# Design review: a minibinder against a YlxR family protein

The target was a YlxR family protein from Actinomycetes.

Target sequence: MVQHELPADARARTGVPVRTCVGCRKRELATDLLRVVVAGSGPEGSLVTPDLRRRLPGRGAWIHPDPECLSLAERRRAFGRALRVSGPLDISAVGLRVAAEAERSAPARDVESSTEPLEEKRHTQS

Starting binder sequence: NSRRARAVLKYKIYRLFKLVRRLRRLGPDENIRRLYRVAERAKRLYARGGDIRRIRRAFRKALRMAIRAIEIYLRRRRQ

Modelled complex:
Amino acid sequence: MVQHELPADARARTGVPVRTCVGCRKRELATDLLRVVVAGSGPEGSLVTPDLRRRLPGRGAWIHPDPECLSLAERRRAFGRALRVSGPLDISAVGLRVAAEAERSAPARDVESSTEPLEEKRHTQS
Amino acid sequence: NSRRARAVLKYKIYRLFKLVRRLRRLGPDENIRRLYRVAERAKRLYARGGDIRRIRRAFRKALRMAIRAIEIYLRRRRQ
Repeated sequence: MVQHELPADARARTGVPVRTCVGCRKRELATDLLRVVVAGSGPEGSLVTPDLRRRLPGRGAWIHPDPECLSLAERRRAFGRALRVSGPLDISAVGLRVAAEAERSAPARDVESSTEPLEEKRHTQS
Repeated sequence: NSRRARAVLKYKIYRLFKLVRRLRRLGPDENIRRLYRVAERAKRLYARGGDIRRIRRAFRKALRMAIRAIEIYLRRRRQ
């Protein structure tokens, strides 16, 4: 059987909404993305929080829980546009959540240097 | 690399404490005091050279509590 990927729009037939990642702009099932919302304002700017249960009120933005997409969204100021807020944003809770997800998904080799040594070089000289 | 992984974790613990301090300014409550104690557990495990997997578990627990505290704060303000 040949492997193939279905686009996110085709998978929407399962009743799960399709959303666009504000970092990479790809369309994904909502269950593959992290929803974030504005939680409040203060001197450090608008606090943006992960909405893990997707029940918090207000406008949401959606992002892959992945450092590359977070970096893209920050550089492009995508959260402010998607959330329709101006001024500084505090995304520290989002950043911490994304970093924690990356660690859960990372291969063990990068977090533990436990690979056994390979065999020594052959010392045949012919 | 264990040394690099620990440096990343130290930075994440530092960032977690900055978030917790901000949450305290939103309003003191017992959820924030409990969160502080759990975050301190992660910091102590790190300082003692503890097992990185245990430190990560403590950090993730503290982070879930922080996000939960924000959710509770939002719901109380909406009420």

All complexes described here were modeled, and all binding outcomes were predicted rather than measured.

## Helix 1 against the target's E44 loop and L96 helix

The first mutant combined R22Y and R64D. Binder R22 had formed salt bridges with the target's E44 and D90, lain against L47 and hydrogen-bonded to the G45 backbone, while binder R64 had no stable partner. Computationally, this mutant bound far less favorably than the starting design. The binder shifted, with Y22 meeting the target's S41, G42, P43 and L47, and D64 pairing with target R97. The new contacts may not have repaid the lost salt bridges.

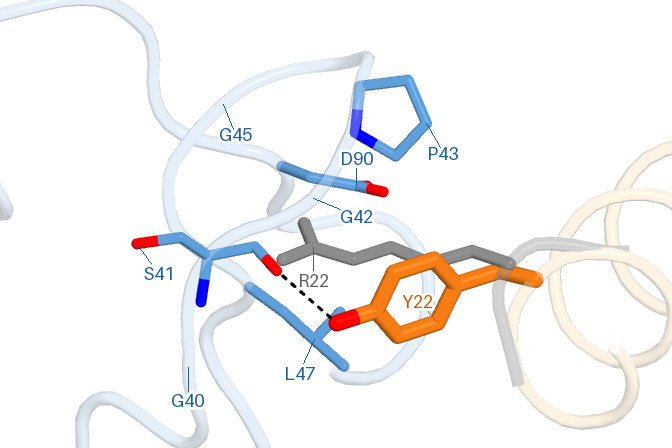
R22Y near target S41, G42, P43, L47 and D90, with the old side chain gray, the new one orange and target residues blue. Only one of the repeated predictions is pictured each time, with dashes for its possible hydrogen bonds; a bond that most other predictions lack is treated as absent in the text.

Next came K12H and R15Q. Binder K12 had paired with target E103, and R15 had grazed target S92 and L96. Following these substitutions, the complex showed improved predicted binding, and the mutant became the working design. Both H12 and Q15 rested on target L96, and H12 also reached A99. Covering this nonpolar patch may have been worth more than an exposed salt bridge, though neither substitution was tested alone.

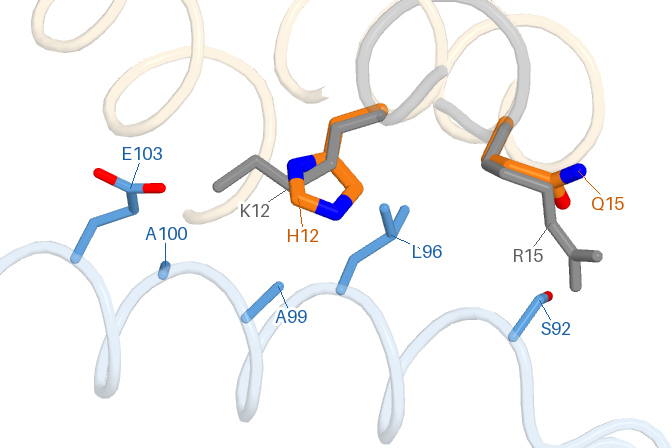
K12H and R15Q beside target S92, L96, A99 and E103.

L26F and R68Q replaced a leucine that brushed target L47 and an arginine near the like-charged target R53. The prediction flagged a possible lack of effect on affinity, and neither was kept. F26 settled against L47, while Q68 found no lasting partner. Fuller packing and less repulsion apparently mattered little here.

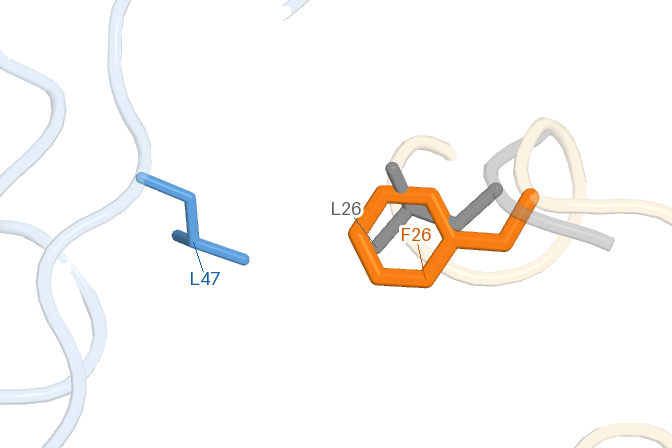
L26F beside target L47.

## Helix 3 and position 22 around the target's strands

F59L, E71D and R78L altered helix 3 residues that had touched the target's L96, L56 and P57, respectively. In the model, this binder compared very unfavorably with the working design. L78 still met P57, but L59 lost L96 and D71 only skimmed L56. The shorter side chains at 59 and 71 may have left nonpolar surface uncovered.

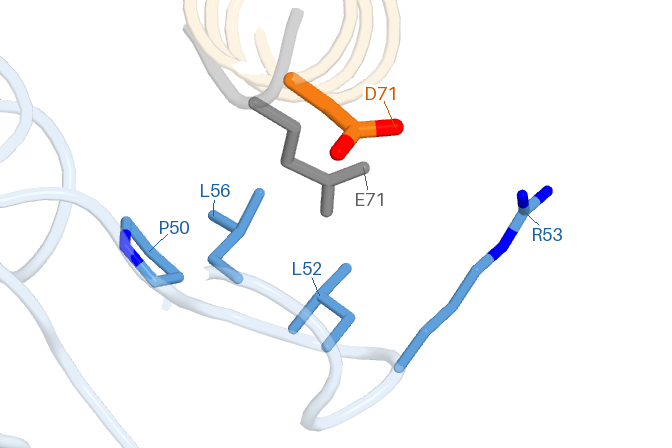
E71D among target P50, L52, R53 and L56.

R22L and L74F changed the arginine bridging target E44 and D90 and a leucine lying on target A39 and L56. The resulting complex showed severely impaired predicted binding. L22 retained only target L47, and F74 only A39. Lost polar contacts, a poorly fitting ring or both could have been responsible.

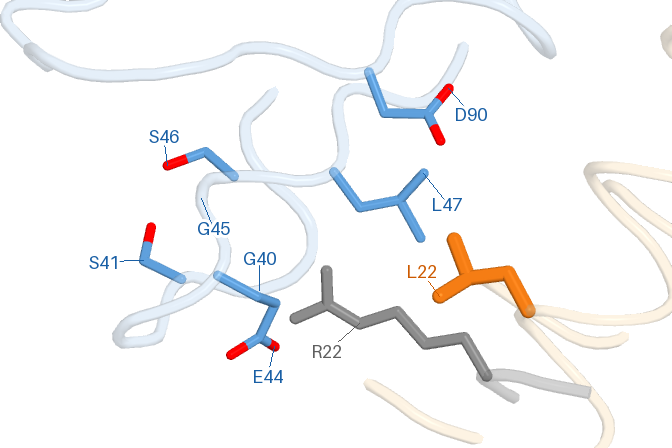
R22L near target E44, G45, L47 and D90.

Another mutant carried R22G, R68Y and I70E. Binder R22 had held the target's acidic pair, R68 had sat near target R53, and I70 had covered target L47 and T49. The computed flag was a possible large affinity loss. The binder adopted a different pose, with G22 grazing target P43 and E44, Y68 unengaged and E70 against target L96. Removing one side chain and charging a nonpolar site probably undermined the original arrangement.

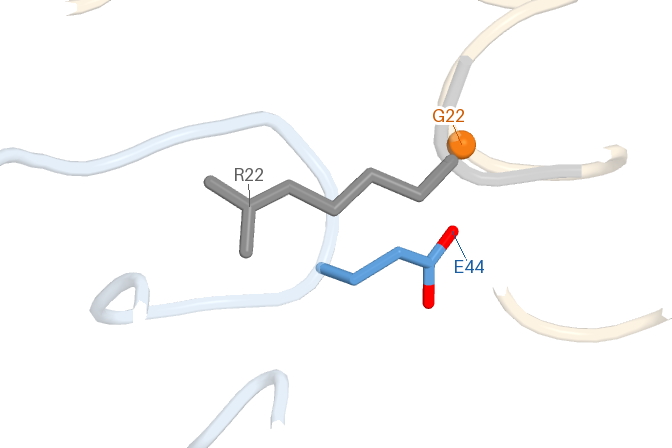
R22G near target E44, with the old binder superimposed on the new pose.

I52L, L74A and R78A followed. Binder I52 had made no consistent contact, L74 had lain on target A39 and L56, and R78 on target P57. Computationally, this mutant bound more favorably than the working design and replaced it. A74 kept both contacts, A78 only brushed P57, and binder L52 remained unengaged. A smaller residue at 74 may have let the helix seat more comfortably, but the credit could not be divided among the three.

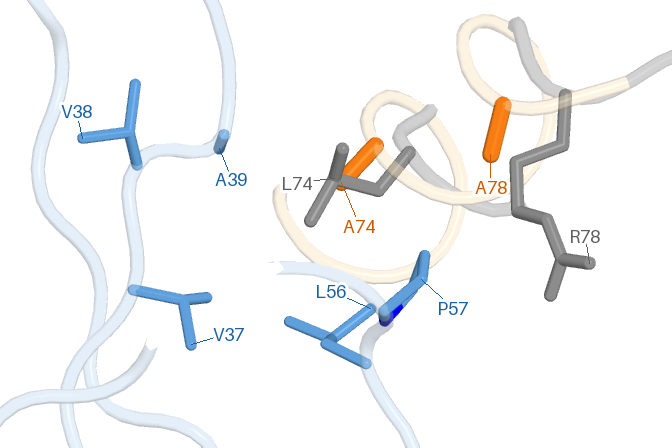
L74A and R78A with target A39, L56 and P57.

I70V shortened the residue on target L47 and T49, while R75D replaced an arginine that touched target L56 and hydrogen-bonded to the R55 backbone. After these substitutions, modeled binding was impaired. In a shifted pose, V70 kept both partners, but D75 scarcely reached L56. An aspartate side chain cannot donate arginine's hydrogen bond, which may have contributed.

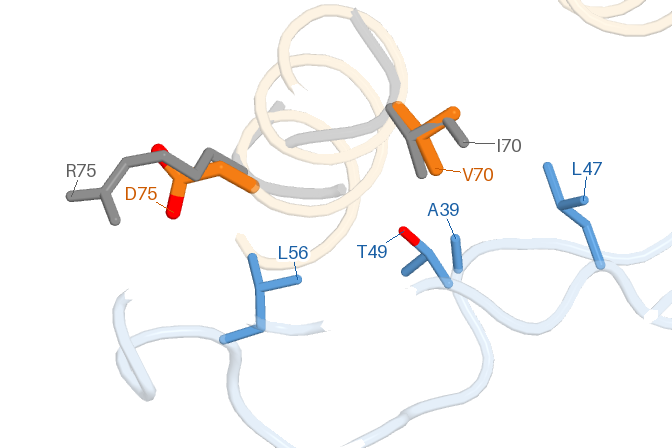
I70V and R75D with target L47, T49 and L56, the old binder overlaid on the new pose.

R22F and R77A removed the arginine pairing with target E44 and D90 and another that touched target G40 and hydrogen-bonded to the A39 backbone. The prediction flagged a possible steep drop in affinity. F22 met only target L47, A77 had no steady partner, and binder I67 lost target R97. Giving up both sets of polar contacts at once may have been the problem.

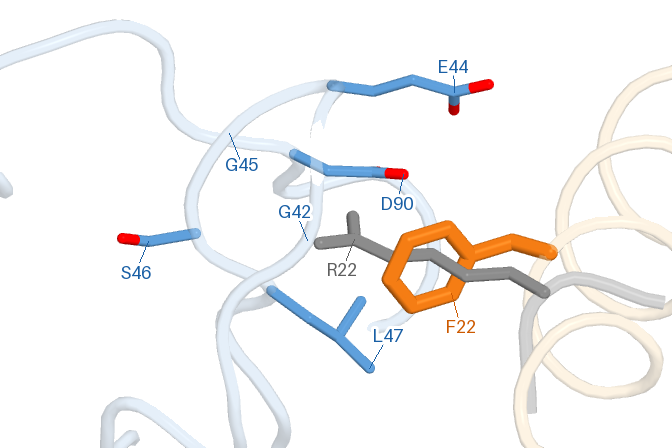
R22F near target E44, G45, L47 and D90.

R60M and A74R changed a residue that skimmed target A100 and R104 and the alanine on target A39 and L56. By computation, the binder carrying them bound less favorably than the working design. M60 rested on A100, and R74 hydrogen-bonded to the target's V38 and P57 backbones. However, the binder moved, and R22 lost its salt bridge to target E44 and its contacts with G45 and L47. Accommodating a long residue at 74 may have disturbed the other helix.

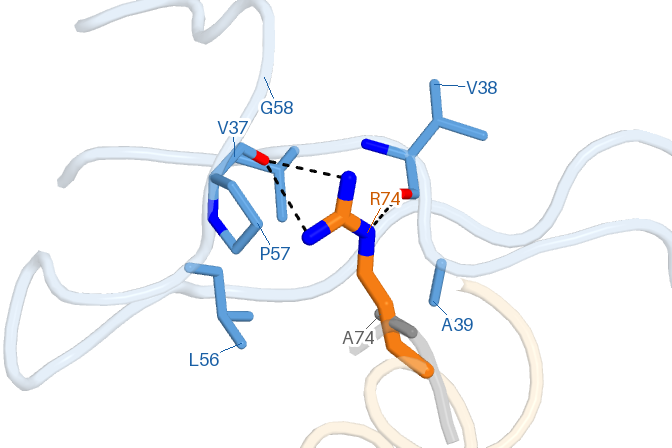
A74R among target V38, A39, L56 and P57.

## The nonpolar center at target L47, A93 and L96

Q15W replaced the glutamine on target L96, and L26M a leucine that by then had no stable contact. With both in place, the complex showed essentially unchanged predicted binding, and the working design stood. W15 stayed on L96 and M26 reached target L47, suggesting that extra nonpolar contact at these positions offered little.

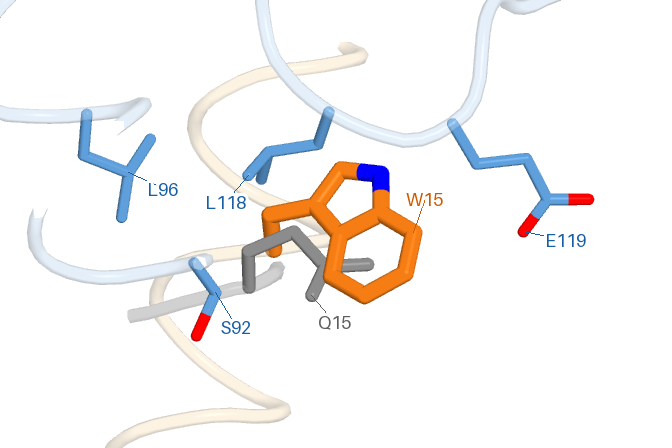
Q15W with target S92, L96, L118 and E119.

L63F and I70F put aromatic rings where binder L63 had met target L96 and I70 had met target L47 and T49. The model flagged a possible major loss of affinity. The binder could not be placed reliably, so its new contacts were unknown. One or both rings may have been too bulky.

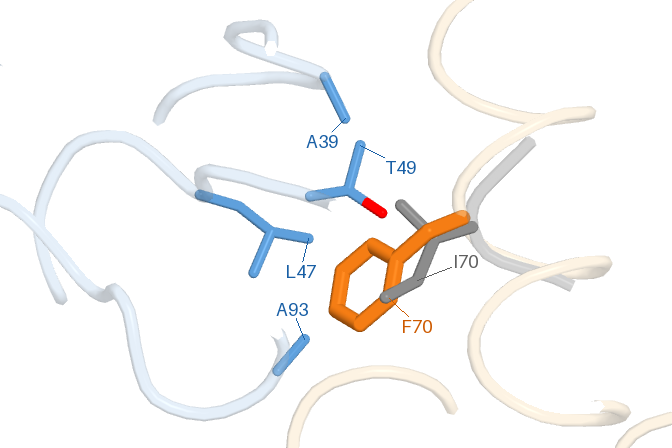
I70F near target A39, L47, T49 and A93, with the mutant overlaid on the earlier design's pose.

V8T and L19E changed a valine that grazed target E103 and a leucine resting on target A93. Computationally, this mutant bound much less favorably than the working design. No dependable pose emerged. A plausible cause was glutamate's charge on a nonpolar site near the acidic target D90, though V8T could not be excluded.

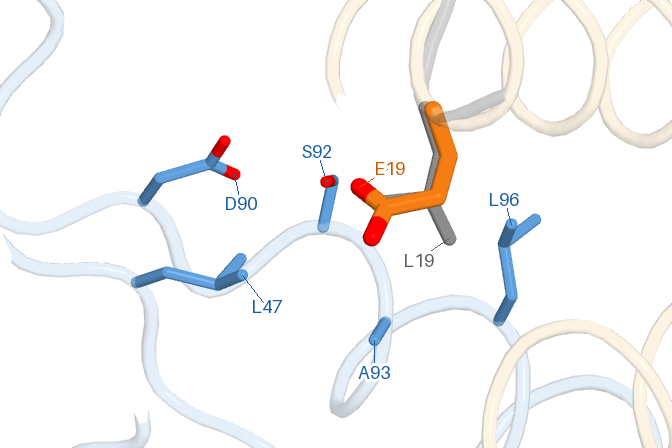
L19E near target L47, D90, A93 and L96, with the mutant placed in the earlier design's pose.

L16N, R22D and F59L altered two binder residues lying on target L96 and the arginine between target E44 and D90. Following these substitutions, the complex showed weaker predicted binding. The pose shifted, N16 only brushed L96, and L59 lost it. D22 touched target P43 but sat near both acids, so repulsion may have added to the thinner packing.

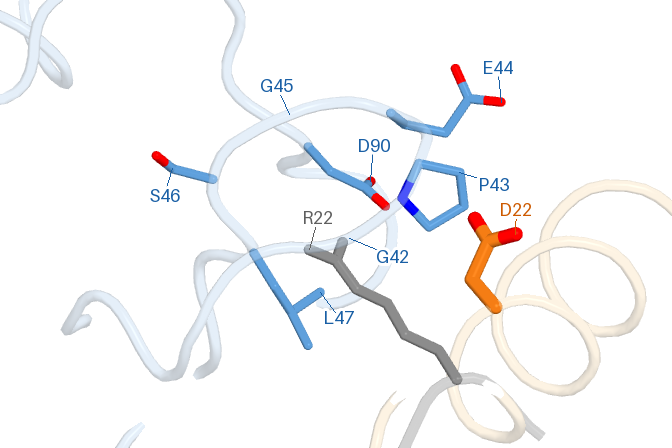
R22D near target P43, E44, L47 and D90.

## The target's loops around E44 and R53

R22M and R75L replaced the arginines that engaged target E44 and D90 and the target's R55 backbone, respectively. The computed flag was that affinity might be about unchanged, and the mutant was not adopted. In a shifted pose, M22 lay on target P43 and L47, and L75 on target L56. Nonpolar packing may have compensated, though with further losses at binder L16, R25 and I70, the contacts did not fully explain the result.

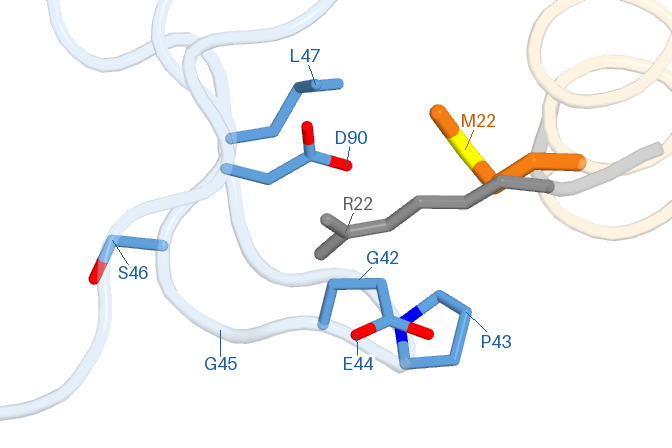
R22M near target P43, E44, L47 and D90.

R68D reversed the charge beside target R53, and R77A removed the side chain reaching target A39 and G40. In the model, this binder bound comparably to the working design, which was retained. D68 formed a salt bridge with R53, while A77 was unengaged. The gain and loss may have canceled, or both may have been minor.

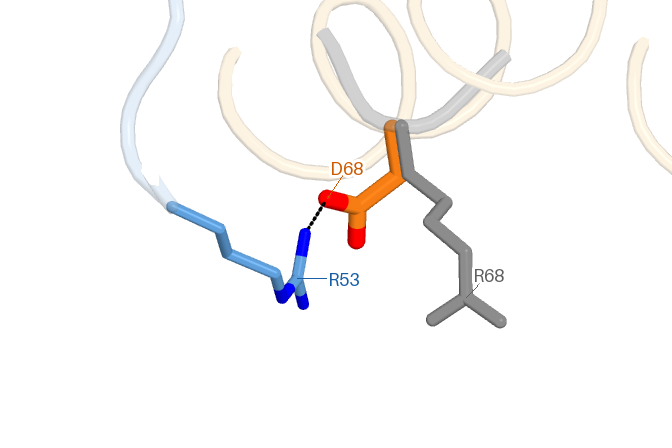
R68D beside target R53.

H12E, R22F and I70L came together. Binder H12 had covered target L96 and A99, R22 had bridged target E44 and D90, and I70 had covered target L47 and T49. Afterward, the complex showed about the same predicted binding, and the working design stayed. E12 kept L96, L70 kept both partners, and F22 lay along target G42, P43 and L47. As the pose shifted, binder K18 paired with E44, perhaps helping R22F fare better than it had alongside R77A. That pairing had also appeared with R22Y, however, so it was not a sufficient explanation.

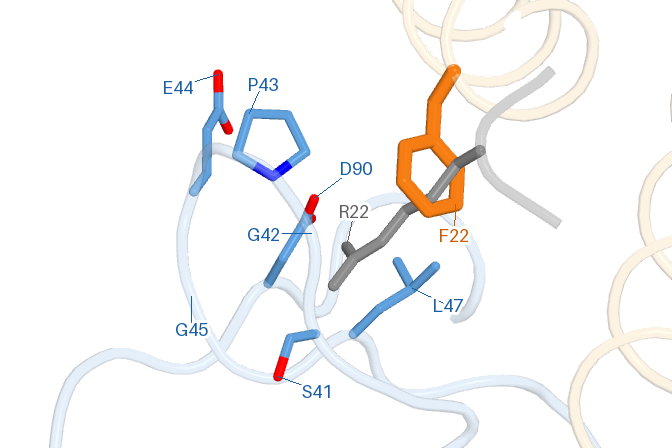
R22F with target G42, P43, E44, L47 and D90.

## The whole interface

The best design carried K12H, R15Q, I52L, L74A and R78A. It was predicted to bind better than the starting design, and its interface was modeled with confidence.

Final binder sequence: NSRRARAVLKYHIYQLFKLVRRLRRLGPDENIRRLYRVAERAKRLYARGGDLRRIRRAFRKALRMAIRAIEIYARRRAQ

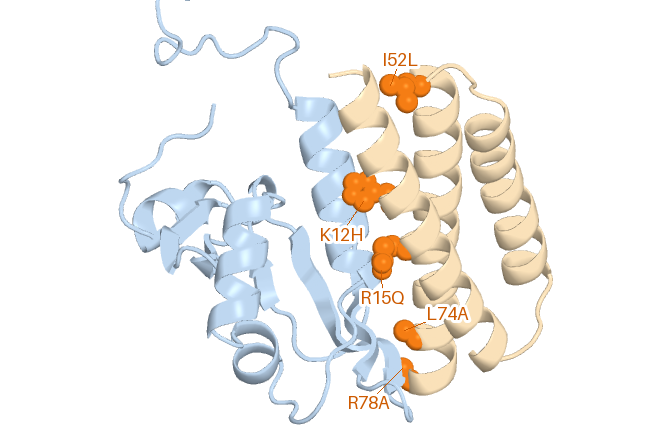
The final complex, with the target pale blue, the binder pale orange and side chains that differ from the start as orange spheres.

Because every mutant combined substitutions, preferences at single positions remained inferences. The predictions favored a nonpolar center, with binder L16, F59 and L63 on target L96, binder L19 on target A93, and binder I67 on target P50, L52 and R97. Over target L47 and T49, they favored isoleucine at binder position 70 and tolerated leucine. They also preferred H12 with Q15 beside target L96, and a small residue at 74, as part of the set containing I52L and R78A.

Around that center, arginine at binder position 22 was the safest predicted partner for target E44 and D90, although methionine and phenylalanine were tolerated in certain combinations. Binder R75 and R77 supplied hydrogen bonds to the target's backbone, but neither was indispensable. The predictions favored avoiding acidic residues at 19, 22, 70 and 75, aromatic rings at 63 and 70, phenylalanine or arginine at 74, and a smaller side chain at 59.